Nanobody variants against a DUF736 domain-containing protein

Target sequence: MAQIGTFTRDDNGIYAGTIKTLTLNVKATIKPCDHDSDKAPDHRVTANGVEFGAGWSKTAKETGAEYLSLKLDDPSFTAPVYASLVQGDKGEHKLIWSR

Starting nanobody, numbered sequentially along the chain: QVQLVESGGGLVQAGGSLRLSCAASGFTLDILYMNWFRRAPGKEREFVAAIRDDDGRTFYTDSVQGRFTISRDHAKNTVSLQMNSLRPEDTAVYYCAAWALGRSILSEYWGQGTRVTVSA

Structure prediction before any mutation:
Amino acid sequence: MAQIGTFTRDDNGIYAGTIKTLTLNVKATIKPCDHDSDKAPDHRVTANGVEFGAGWSKTAKETGAEYLSLKLDDPSFTAPVYASLVQGDKGEHKLIWSR
Amino acid sequence: QVQLVESGGGLVQAGGSLRLSCAASGFTLDILYMNWFRRAPGKEREFVAAIRDDDGRTFYTDSVQGRFTISRDHAKNTVSLQMNSLRPEDTAVYYCAAWALGRSILSEYWGQGTRVTVSA
Repeated sequence: MAQIGTFTRDDNGIYAGTIKTLTLNVKATIKPCDHDSDKAPDHRVTANGVEFGAGWSKTAKETGAEYLSLKLDDPSFTAPVYASLVQGDKGEHKLIWSR
Repeated sequence: QVQLVESGGGLVQAGGSLRLSCAASGFTLDILYMNWFRRAPGKEREFVAAIRDDDGRTFYTDSVQGRFTISRDHAKNTVSLQMNSLRPEDTAVYYCAAWALGRSILSEYWGQGTRVTVSA
């Protein structure tokens, strides 16, 4: 399991933090957005004024914990990055990915 | 008690197929990712494949892309790895792993592994 980012959530539900991989080192914002259906994303991911990701709010079935399922995609990526934003035990939100 | 138990390993000739299975039990938390890793003799453990539980997106290391297929059975709480067109280089102990979320605790769970041997 790889942690590729750390975020702080404010009172308006906006997450601010950093995404760091071998090729990506950006400050990013994850912000709620309006959506027309349950399948549409309810968050947008931006960095430097550029939107490069979408998020879906999820509720864990066993515990009721809330998390975000993210898709990050940009023309500079060789493939989309699928990651999850989960709350850690100190209240910070961790961006994790499988690899 | 959380457990991951792999099965389906064995000896197979090059070009053959094998299906690994991993049963997850004792989870009182939500699995976010189910994974397969492998470790060849004398090498570090490496990522093979993963499936993201909420939408079924799959991820593969380059050397297995197109030959291996990961799949998830939510009803049986299992993950499988269909391995086709096997090569001697695929010889390894294969490990099932789960990334799981408790109330605010993200945890890794690992199986004990199943041995796969691909003969020339």

All structures and changes in binding described here come from computation, not from experiment.

1. Q: The starting binder has no reliable pose on the target, so its contacts are unknown. What happens with L32W in CDR1 and R103W in CDR3? A: The variant underperforms the start in silico and also lacks a reliable pose. Both replacements add large aromatic rings, but there are no contacts to explain the result. The start remains the parent sequence.

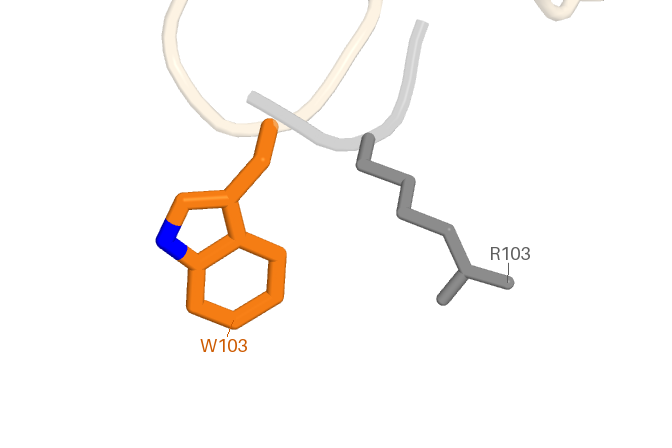
R103W, with the old binder overlaid on the new pose, the old side chain gray and the new one orange; target residues, blue in close-ups, are too distant to appear. In every panel, a dashed line is a polar contact in that particular model; the description keeps to bonds found in a majority of the models.

2. Q: D30R reverses a charge in CDR1, and D54Y trades an acid for an aromatic ring in CDR2. Neither aspartate has known contacts yet. How does the pair fare? A: It underperforms in silico and is dropped. The binder's placement is still uncertain, so a role for either acid is only a guess.

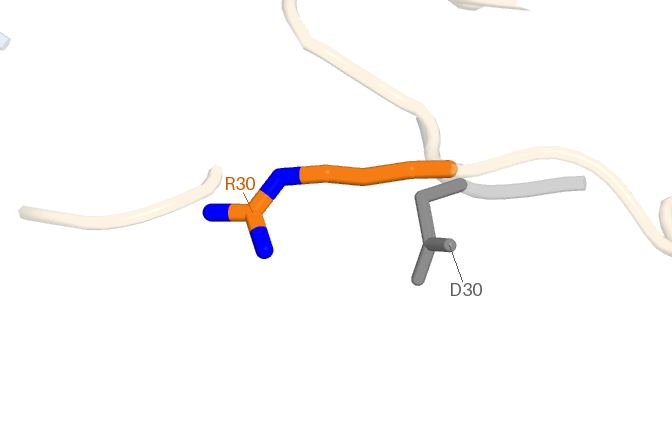
D30R, with the old binder overlaid on the new pose and no target residue near enough to draw.

3. Q: L29E in CDR1 and I105S in CDR3 turn two hydrophobic residues, both without known contacts, into polar ones. What follows? A: This variant outperforms the parent sequence in silico, and both replacements are kept. A credible pose appears, with Glu29 grazing target Glu62 and Thr63, and Ser105 just reaching target Gln87 and Asp89. Such faint contacts explain little, though polar side chains may suit these polar edges of the site.

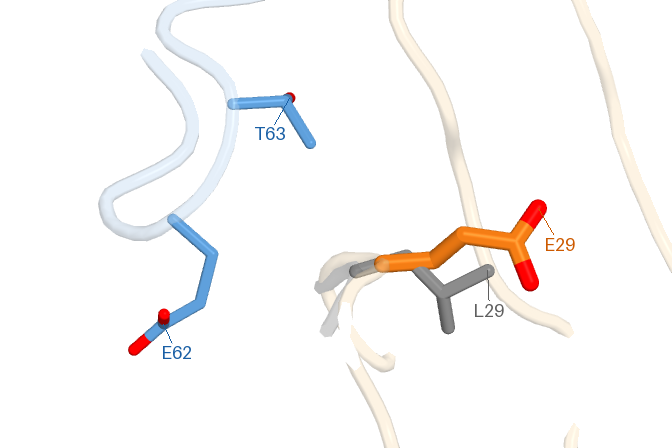
L29E beside target Glu62 and Thr63.

4. Q: Binder Asp30 lies against target Ala60 and Glu62, and hydrogen-bonds to the backbone of Lys61, Glu62 and Thr63 and to the Thr63 side chain. Binder Asp54 hydrogen-bonds to target Tyr67 and Ser69. What do D30K and D54E do? A: They underperform by a wide margin in silico, and the pose becomes uncertain. Lysine cannot accept hydrogen bonds as a carboxylate does, and the longer glutamate may overshoot its partners. Either could be responsible.

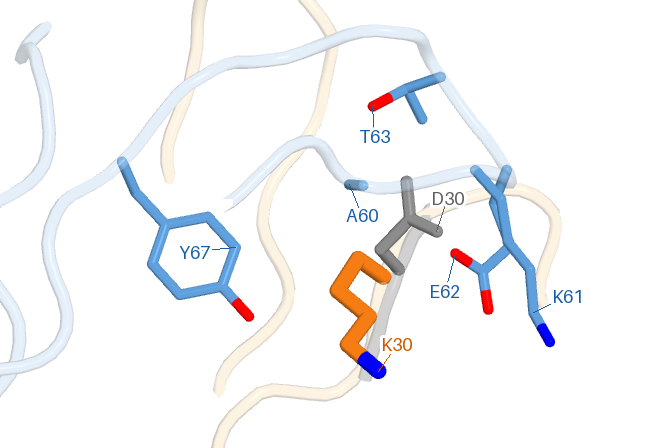
D30K with target Ala60, Lys61, Glu62, Thr63 and Tyr67.

5. Q: Arg52 in CDR2 hydrogen-bonds to the backbone of target Leu70 and Ala83 and rests on Tyr82, while binder Ser105 skims target Gln87 and Asp89. How does R52D with S105I compare? A: In silico it underperforms heavily, with no dependable pose. Aspartate cannot donate hydrogen bonds to backbone carbonyls, a likely cost, but returning to the starting isoleucine may also contribute.

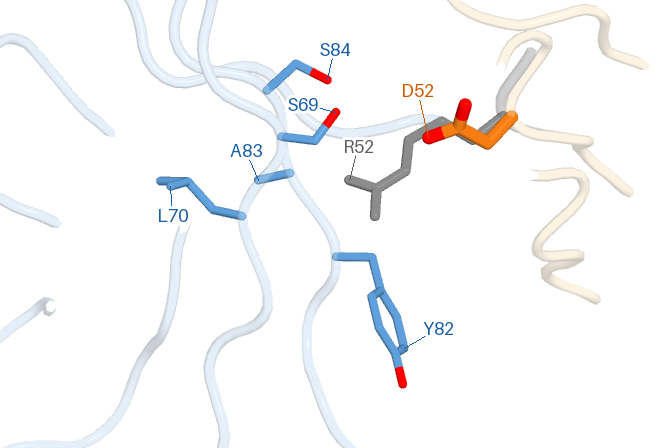
R52D overlaid on the earlier pose, near target Leu70, Tyr82 and Ala83.

6. Q: In CDR3, Leu106 sits against target Met1 and Ile96, and Glu108 touches Met1 and hydrogen-bonds to its backbone. What is the effect of L106F with E108D? A: The pair underperforms the parent sequence in silico and cannot be placed reliably. The shorter acid may fail to reach the target's amino terminus, or the ring may fit poorly in this setting; the step does not separate the two.

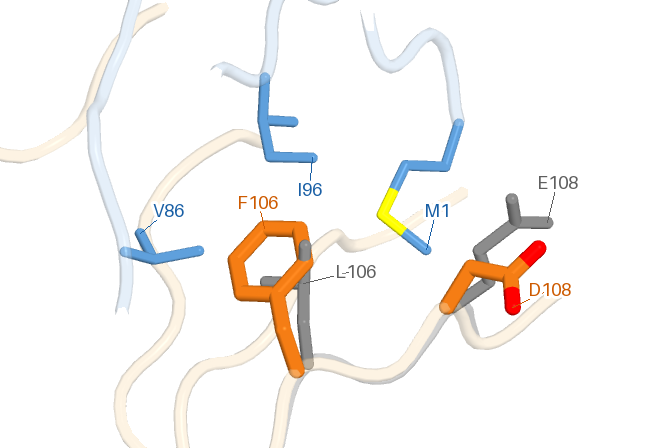
L106F and E108D with target Met1, Val86 and Ile96.

7. Q: R52L alters the arginine that meets target Leu70, Tyr82 and Ala83, and L106Y alters the leucine on target Met1 and Ile96. What results? A: The variant underperforms badly in silico, and its pose is unresolved. Leucine, like aspartate, cannot supply arginine's side-chain hydrogen bonds. Tyrosine may add a penalty by bringing a hydroxyl to a nonpolar patch.

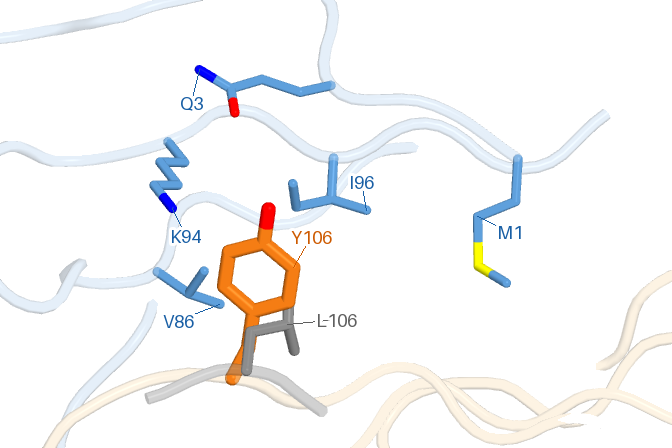
L106Y with target Met1, Gln3, Val86, Lys94 and Ile96.

8. Q: Leu101 in CDR3 nestles against target Ala65, Tyr67 and Val86. What does L101D do alone? A: It greatly underperforms in silico, leaving no trustworthy pose. Because this is a single replacement, the loss belongs to position 101. Aspartate offers less nonpolar surface, and pulling its charge out of water onto a hydrophobic patch is probably costly.

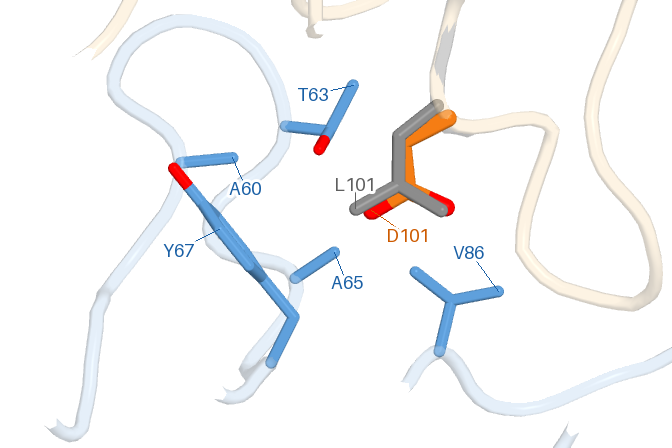
L101D overlaid on the earlier pose, near target Ala65, Tyr67 and Val86.

9. Q: Tyr33 in CDR1 hydrogen-bonds to target Ser84 and leans on Ser98, while binder Arg103 bonds to the backbone of target Thr63. How do Y33F and R103W fare? A: Together they underperform in silico. Phe33 contacts target Trp97 and Ser98, Trp103 only brushes target Thr63 and Ala65, and binder Asp30 gains contact with target Lys61. Both replaced residues lose their hydrogen bonds, which the added packing apparently does not repay.

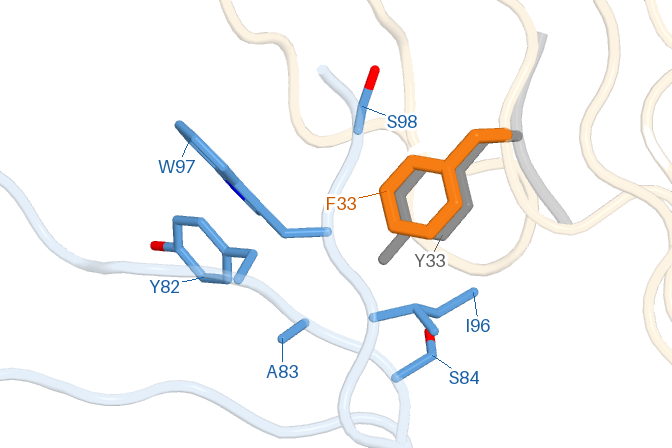
Y33F with target Ser84, Trp97 and Ser98 among its neighbors.

10. Q: Binder Asp30 holds the target from Ala60 to Thr63, and binder Arg103 also bonds to the Thr63 backbone. What comes of D30W with R103V? A: The result underperforms sharply in silico and has no settled pose. Neither new side chain can reproduce the old hydrogen bonds, so the binder plausibly loses its hold on this target loop.

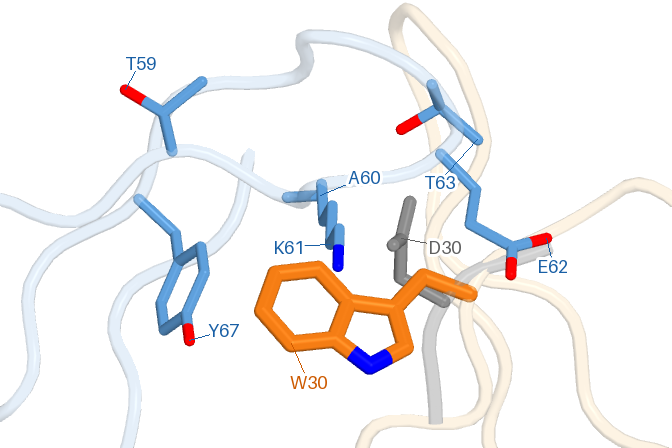
D30W with target Thr59 through Thr63 and Tyr67.

11. Q: Trp99 in CDR3 touches target Met1 and hydrogen-bonds to the Ser98 backbone, and binder Leu106 touches target Met1 and Ile96. What if both become phenylalanine, through W99F and L106F? A: In silico, the variant underperforms by a long way, with its placement in doubt. Phenylalanine lacks tryptophan's ring NH, so a lost backbone bond is a reasonable explanation, although neither replacement is tested alone.

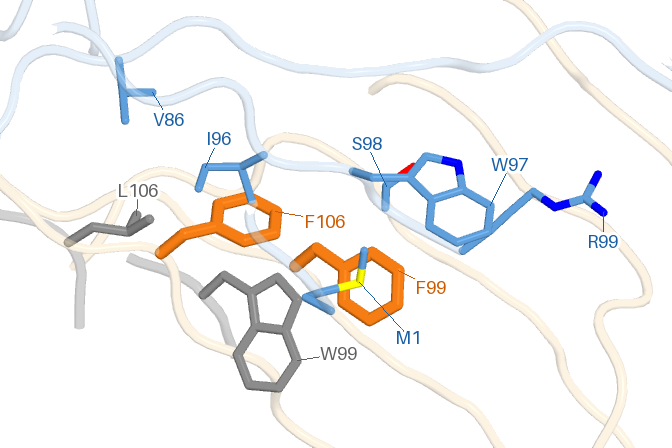
L106F and W99F with target Met1, Val86 and Ile96 through Arg99.

12. Q: L101E changes the leucine on target Ala65, Tyr67 and Val86, and S105H enlarges the serine at the fringe of target Gln87 and Asp89. What is the outcome? A: This pair underperforms severely in silico, and no clear pose emerges. As in step 8, an acid probably suits the hydrophobic patch poorly, even with longer reach. The histidine's share is unknown.

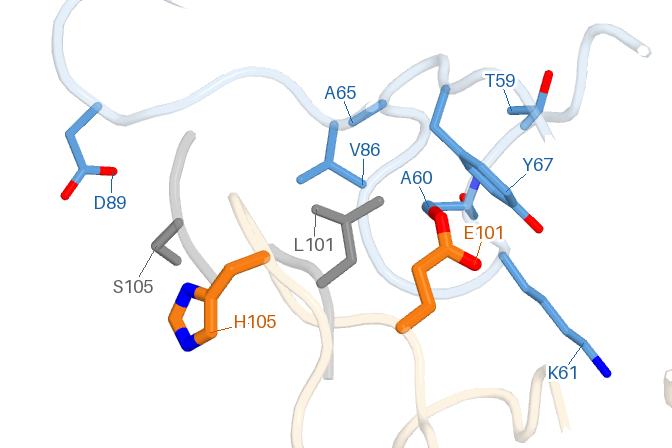
L101E and S105H near target Ala65, Tyr67, Val86 and Asp89.

13. Q: Leu32 in CDR1 lies against target Tyr67. How does L32P compare with the parent sequence? A: This single replacement underperforms markedly in silico and leaves the pose undefined. Proline has less reach, lacks a backbone NH and restricts the chain, so it may both remove the tyrosine contact and distort CDR1.

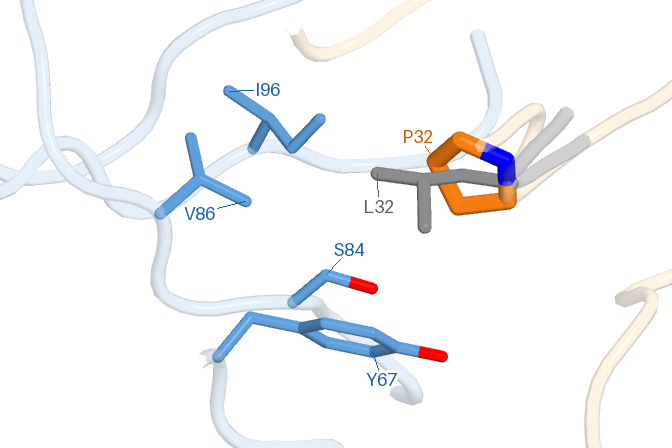
L32P overlaid on the earlier pose, with target Tyr67, Ser84, Val86 and Ile96.

14. Q: Ser104 in CDR3 makes a backbone-to-backbone hydrogen bond with target Asp89, and binder Leu106 contacts target Met1 and Ile96. What do S104R and L106F bring? A: They outperform the parent sequence in silico and are carried forward. Arg104 keeps the backbone bond, while Phe106 meets target Ala2, Val86 and Ile96. Binder Asn35 gains a hydrogen bond to target Ser98, and binder Trp99 gains contact with target Ala2 and a bond to the Trp97 backbone. In exchange, binder Tyr33 and Arg52 lose their bonds to target Ser84, Leu70 and Ala83. The ring may fill the nonpolar patch better, and arginine may complement the nearby acid. Since L106F also appears in steps 6 and 11, the accompanying replacement seems to matter.

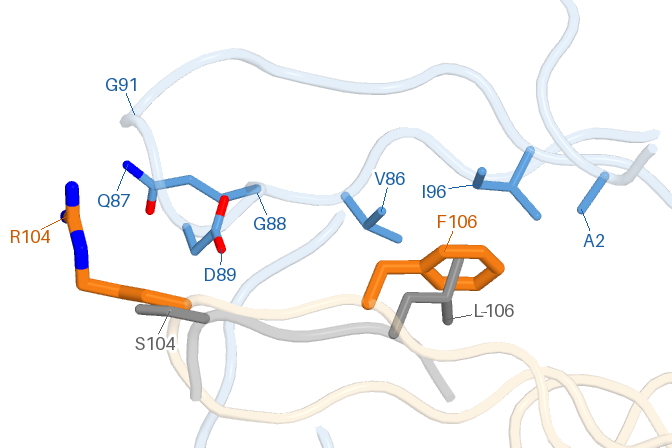
L106F and S104R near target Ala2, Val86, Asp89 and Ile96.

15. Q: Thr28 in CDR1 scarcely reaches target Thr63. Binder Trp99 now rests on target Ala2 and Ser98, hydrogen-bonding to Ser98 and the Trp97 backbone. What happens with T28S and W99N? A: The variant underperforms in silico. Ser28 stays marginal, and Asn99 contacts only target Met1. Binder Tyr33 trades target Trp97 for Met1 and a bond to Ser84, and binder Arg52 bonds to target Ser69, but binder Asn35 and Phe47 both release target Ser98. Losing the indole likely loosens the hold on the target's carboxyl-terminal tail.

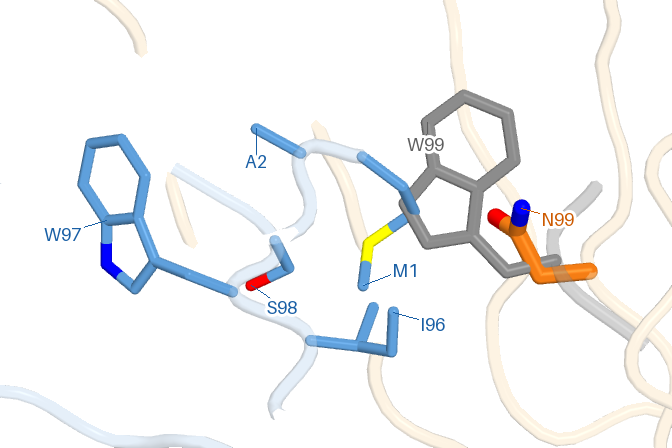
W99N with target Met1, Ala2, Ile96, Trp97 and Ser98.

16. Q: Binder Tyr33 lies on target Trp97 and Ser98, and binder Leu101 on target Ala65, Tyr67 and Val86. How does Y33S with L101Y do? A: It strongly underperforms the parent sequence in silico, without a convincing pose. Serine gives up an aromatic surface, while tyrosine may be too bulky for the leucine's place; either could account for the drop.

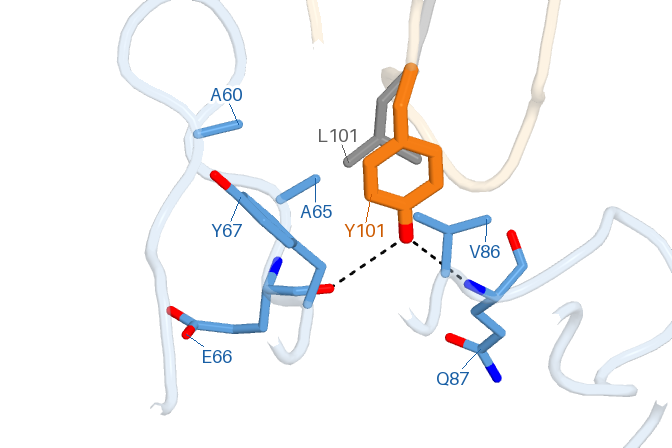
L101Y near target Ala65, Tyr67 and Val86.

17. Q: Y33W enlarges the CDR1 ring that contacts target Trp97 and Ser98. What does it do alone? A: In silico it outperforms the parent sequence, and it is kept. Trp33 retains those contacts, adds target Tyr82 and Ala83, and hydrogen-bonds to Ser84. Binder Arg52 regains its backbone bonds to target Leu70 and Ala83, although binder Trp99 and Glu108 lose bonds to target Ser98 and the Ala2 backbone, respectively. The indole probably helps by bridging the target's strand and tail while offering a hydrogen-bond donor, a combination that phenylalanine and serine lack.

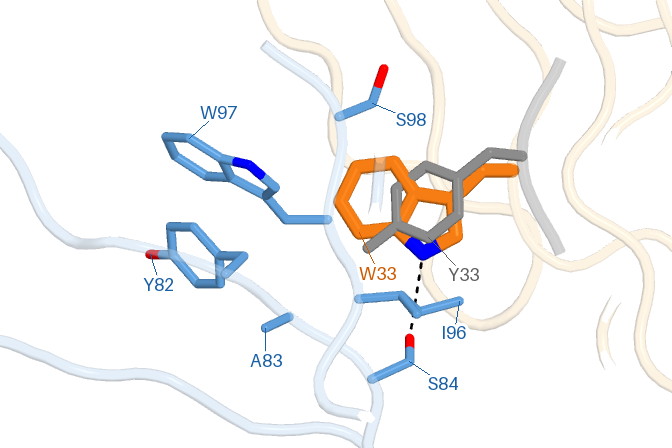
Y33W with target Tyr82, Ala83, Ser84, Ile96, Trp97 and Ser98.

18. Q: Asn35 in CDR1 hydrogen-bonds to target Ser98, and binder Arg103 now lies against target Thr63. What follows from N35M and R103L? A: The pair underperforms by a large margin in silico. Leu103 touches target Thr63 and Ala65, and binder Trp99 picks up target Met1, but Met35 makes no consistent contact and binder Trp33 loses target Tyr82, Ala83 and Trp97. Methionine may both forfeit the serine bond and displace the neighboring tryptophan, though its effect is not isolated.

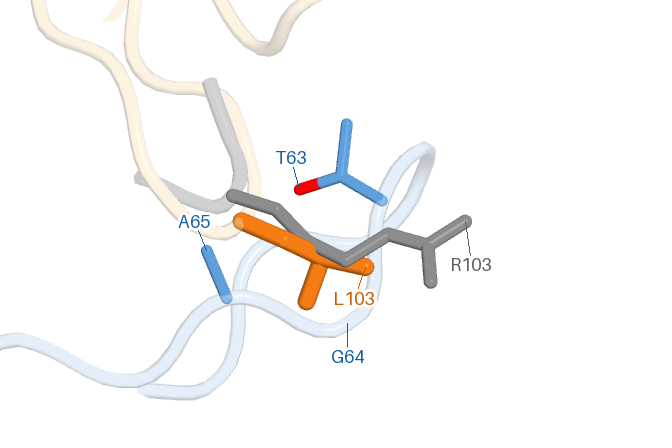
R103L with target Thr63, Gly64 and Ala65.

19. Q: In CDR2, Asp54 hydrogen-bonds to target Tyr67 and Ser69, and Phe59 rests on target Tyr82. How do D54K and F59V fare? A: They underperform steeply in silico, and the pose is no longer dependable. Lysine cannot accept bonds from those hydroxyls and may be repelled by target Lys58, while valine may be too short to reach Tyr82.

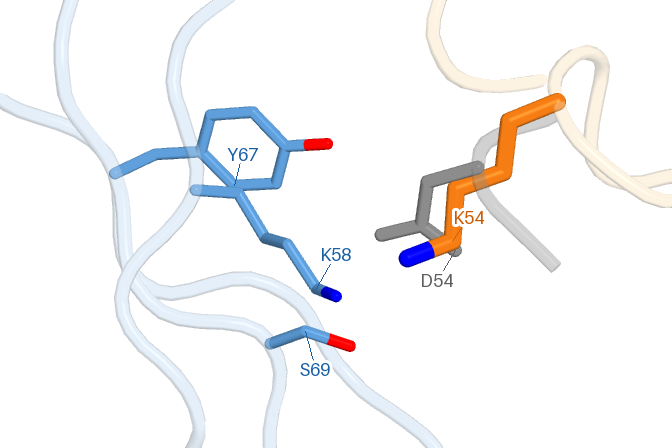
D54K with target Lys58, Tyr67 and Ser69.

The best design is the one from step 17, carrying L29E, Y33W, S104R, I105S and L106F. It far outperforms the start in silico, and its interface is predicted with moderate confidence.

Final sequence: QVQLVESGGGLVQAGGSLRLSCAASGFTEDILWMNWFRRAPGKEREFVAAIRDDDGRTFYTDSVQGRFTISRDHAKNTVSLQMNSLRPEDTAVYYCAAWALGRRSFSEYWGQGTRVTVSA

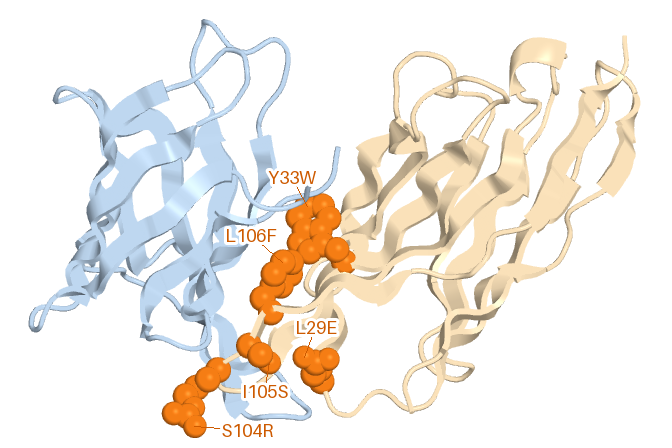
The final complex, with the target pale blue, the binder pale orange and side chains that differ from the start as orange spheres.

The predictions favor a binder that covers this target's strands with nonpolar side chains and surrounds them with hydrogen bonds. Single replacements give the clearest evidence: tryptophan at 33 to span target Tyr82 to Ser84 and the tail, leucine at 101 against target Ala65, Tyr67 and Val86, and leucine over proline at 32, beside target Tyr67.

Paired replacements give less certain support to the rest. They favor aspartate at 30 for the target's Lys61 to Thr63 loop, aspartate at 54 for its Tyr67 and Ser69 hydroxyls, and arginine at 52 for its Leu70 and Ala83 backbone. Binder Asn35 and Trp99 suit the tail, and binder Phe59 suits target Tyr82. Phe106, on target Val86 and Ile96, is favored together with Arg104, as is the polar pair Glu29 and Ser105 at the binder's rim.

The predictions argue against acids at 101, proline at 32, charge reversals at 30, 52 or 54, smaller side chains at 33 or 99, and giving up a hydrogen bond merely to add hydrophobic bulk.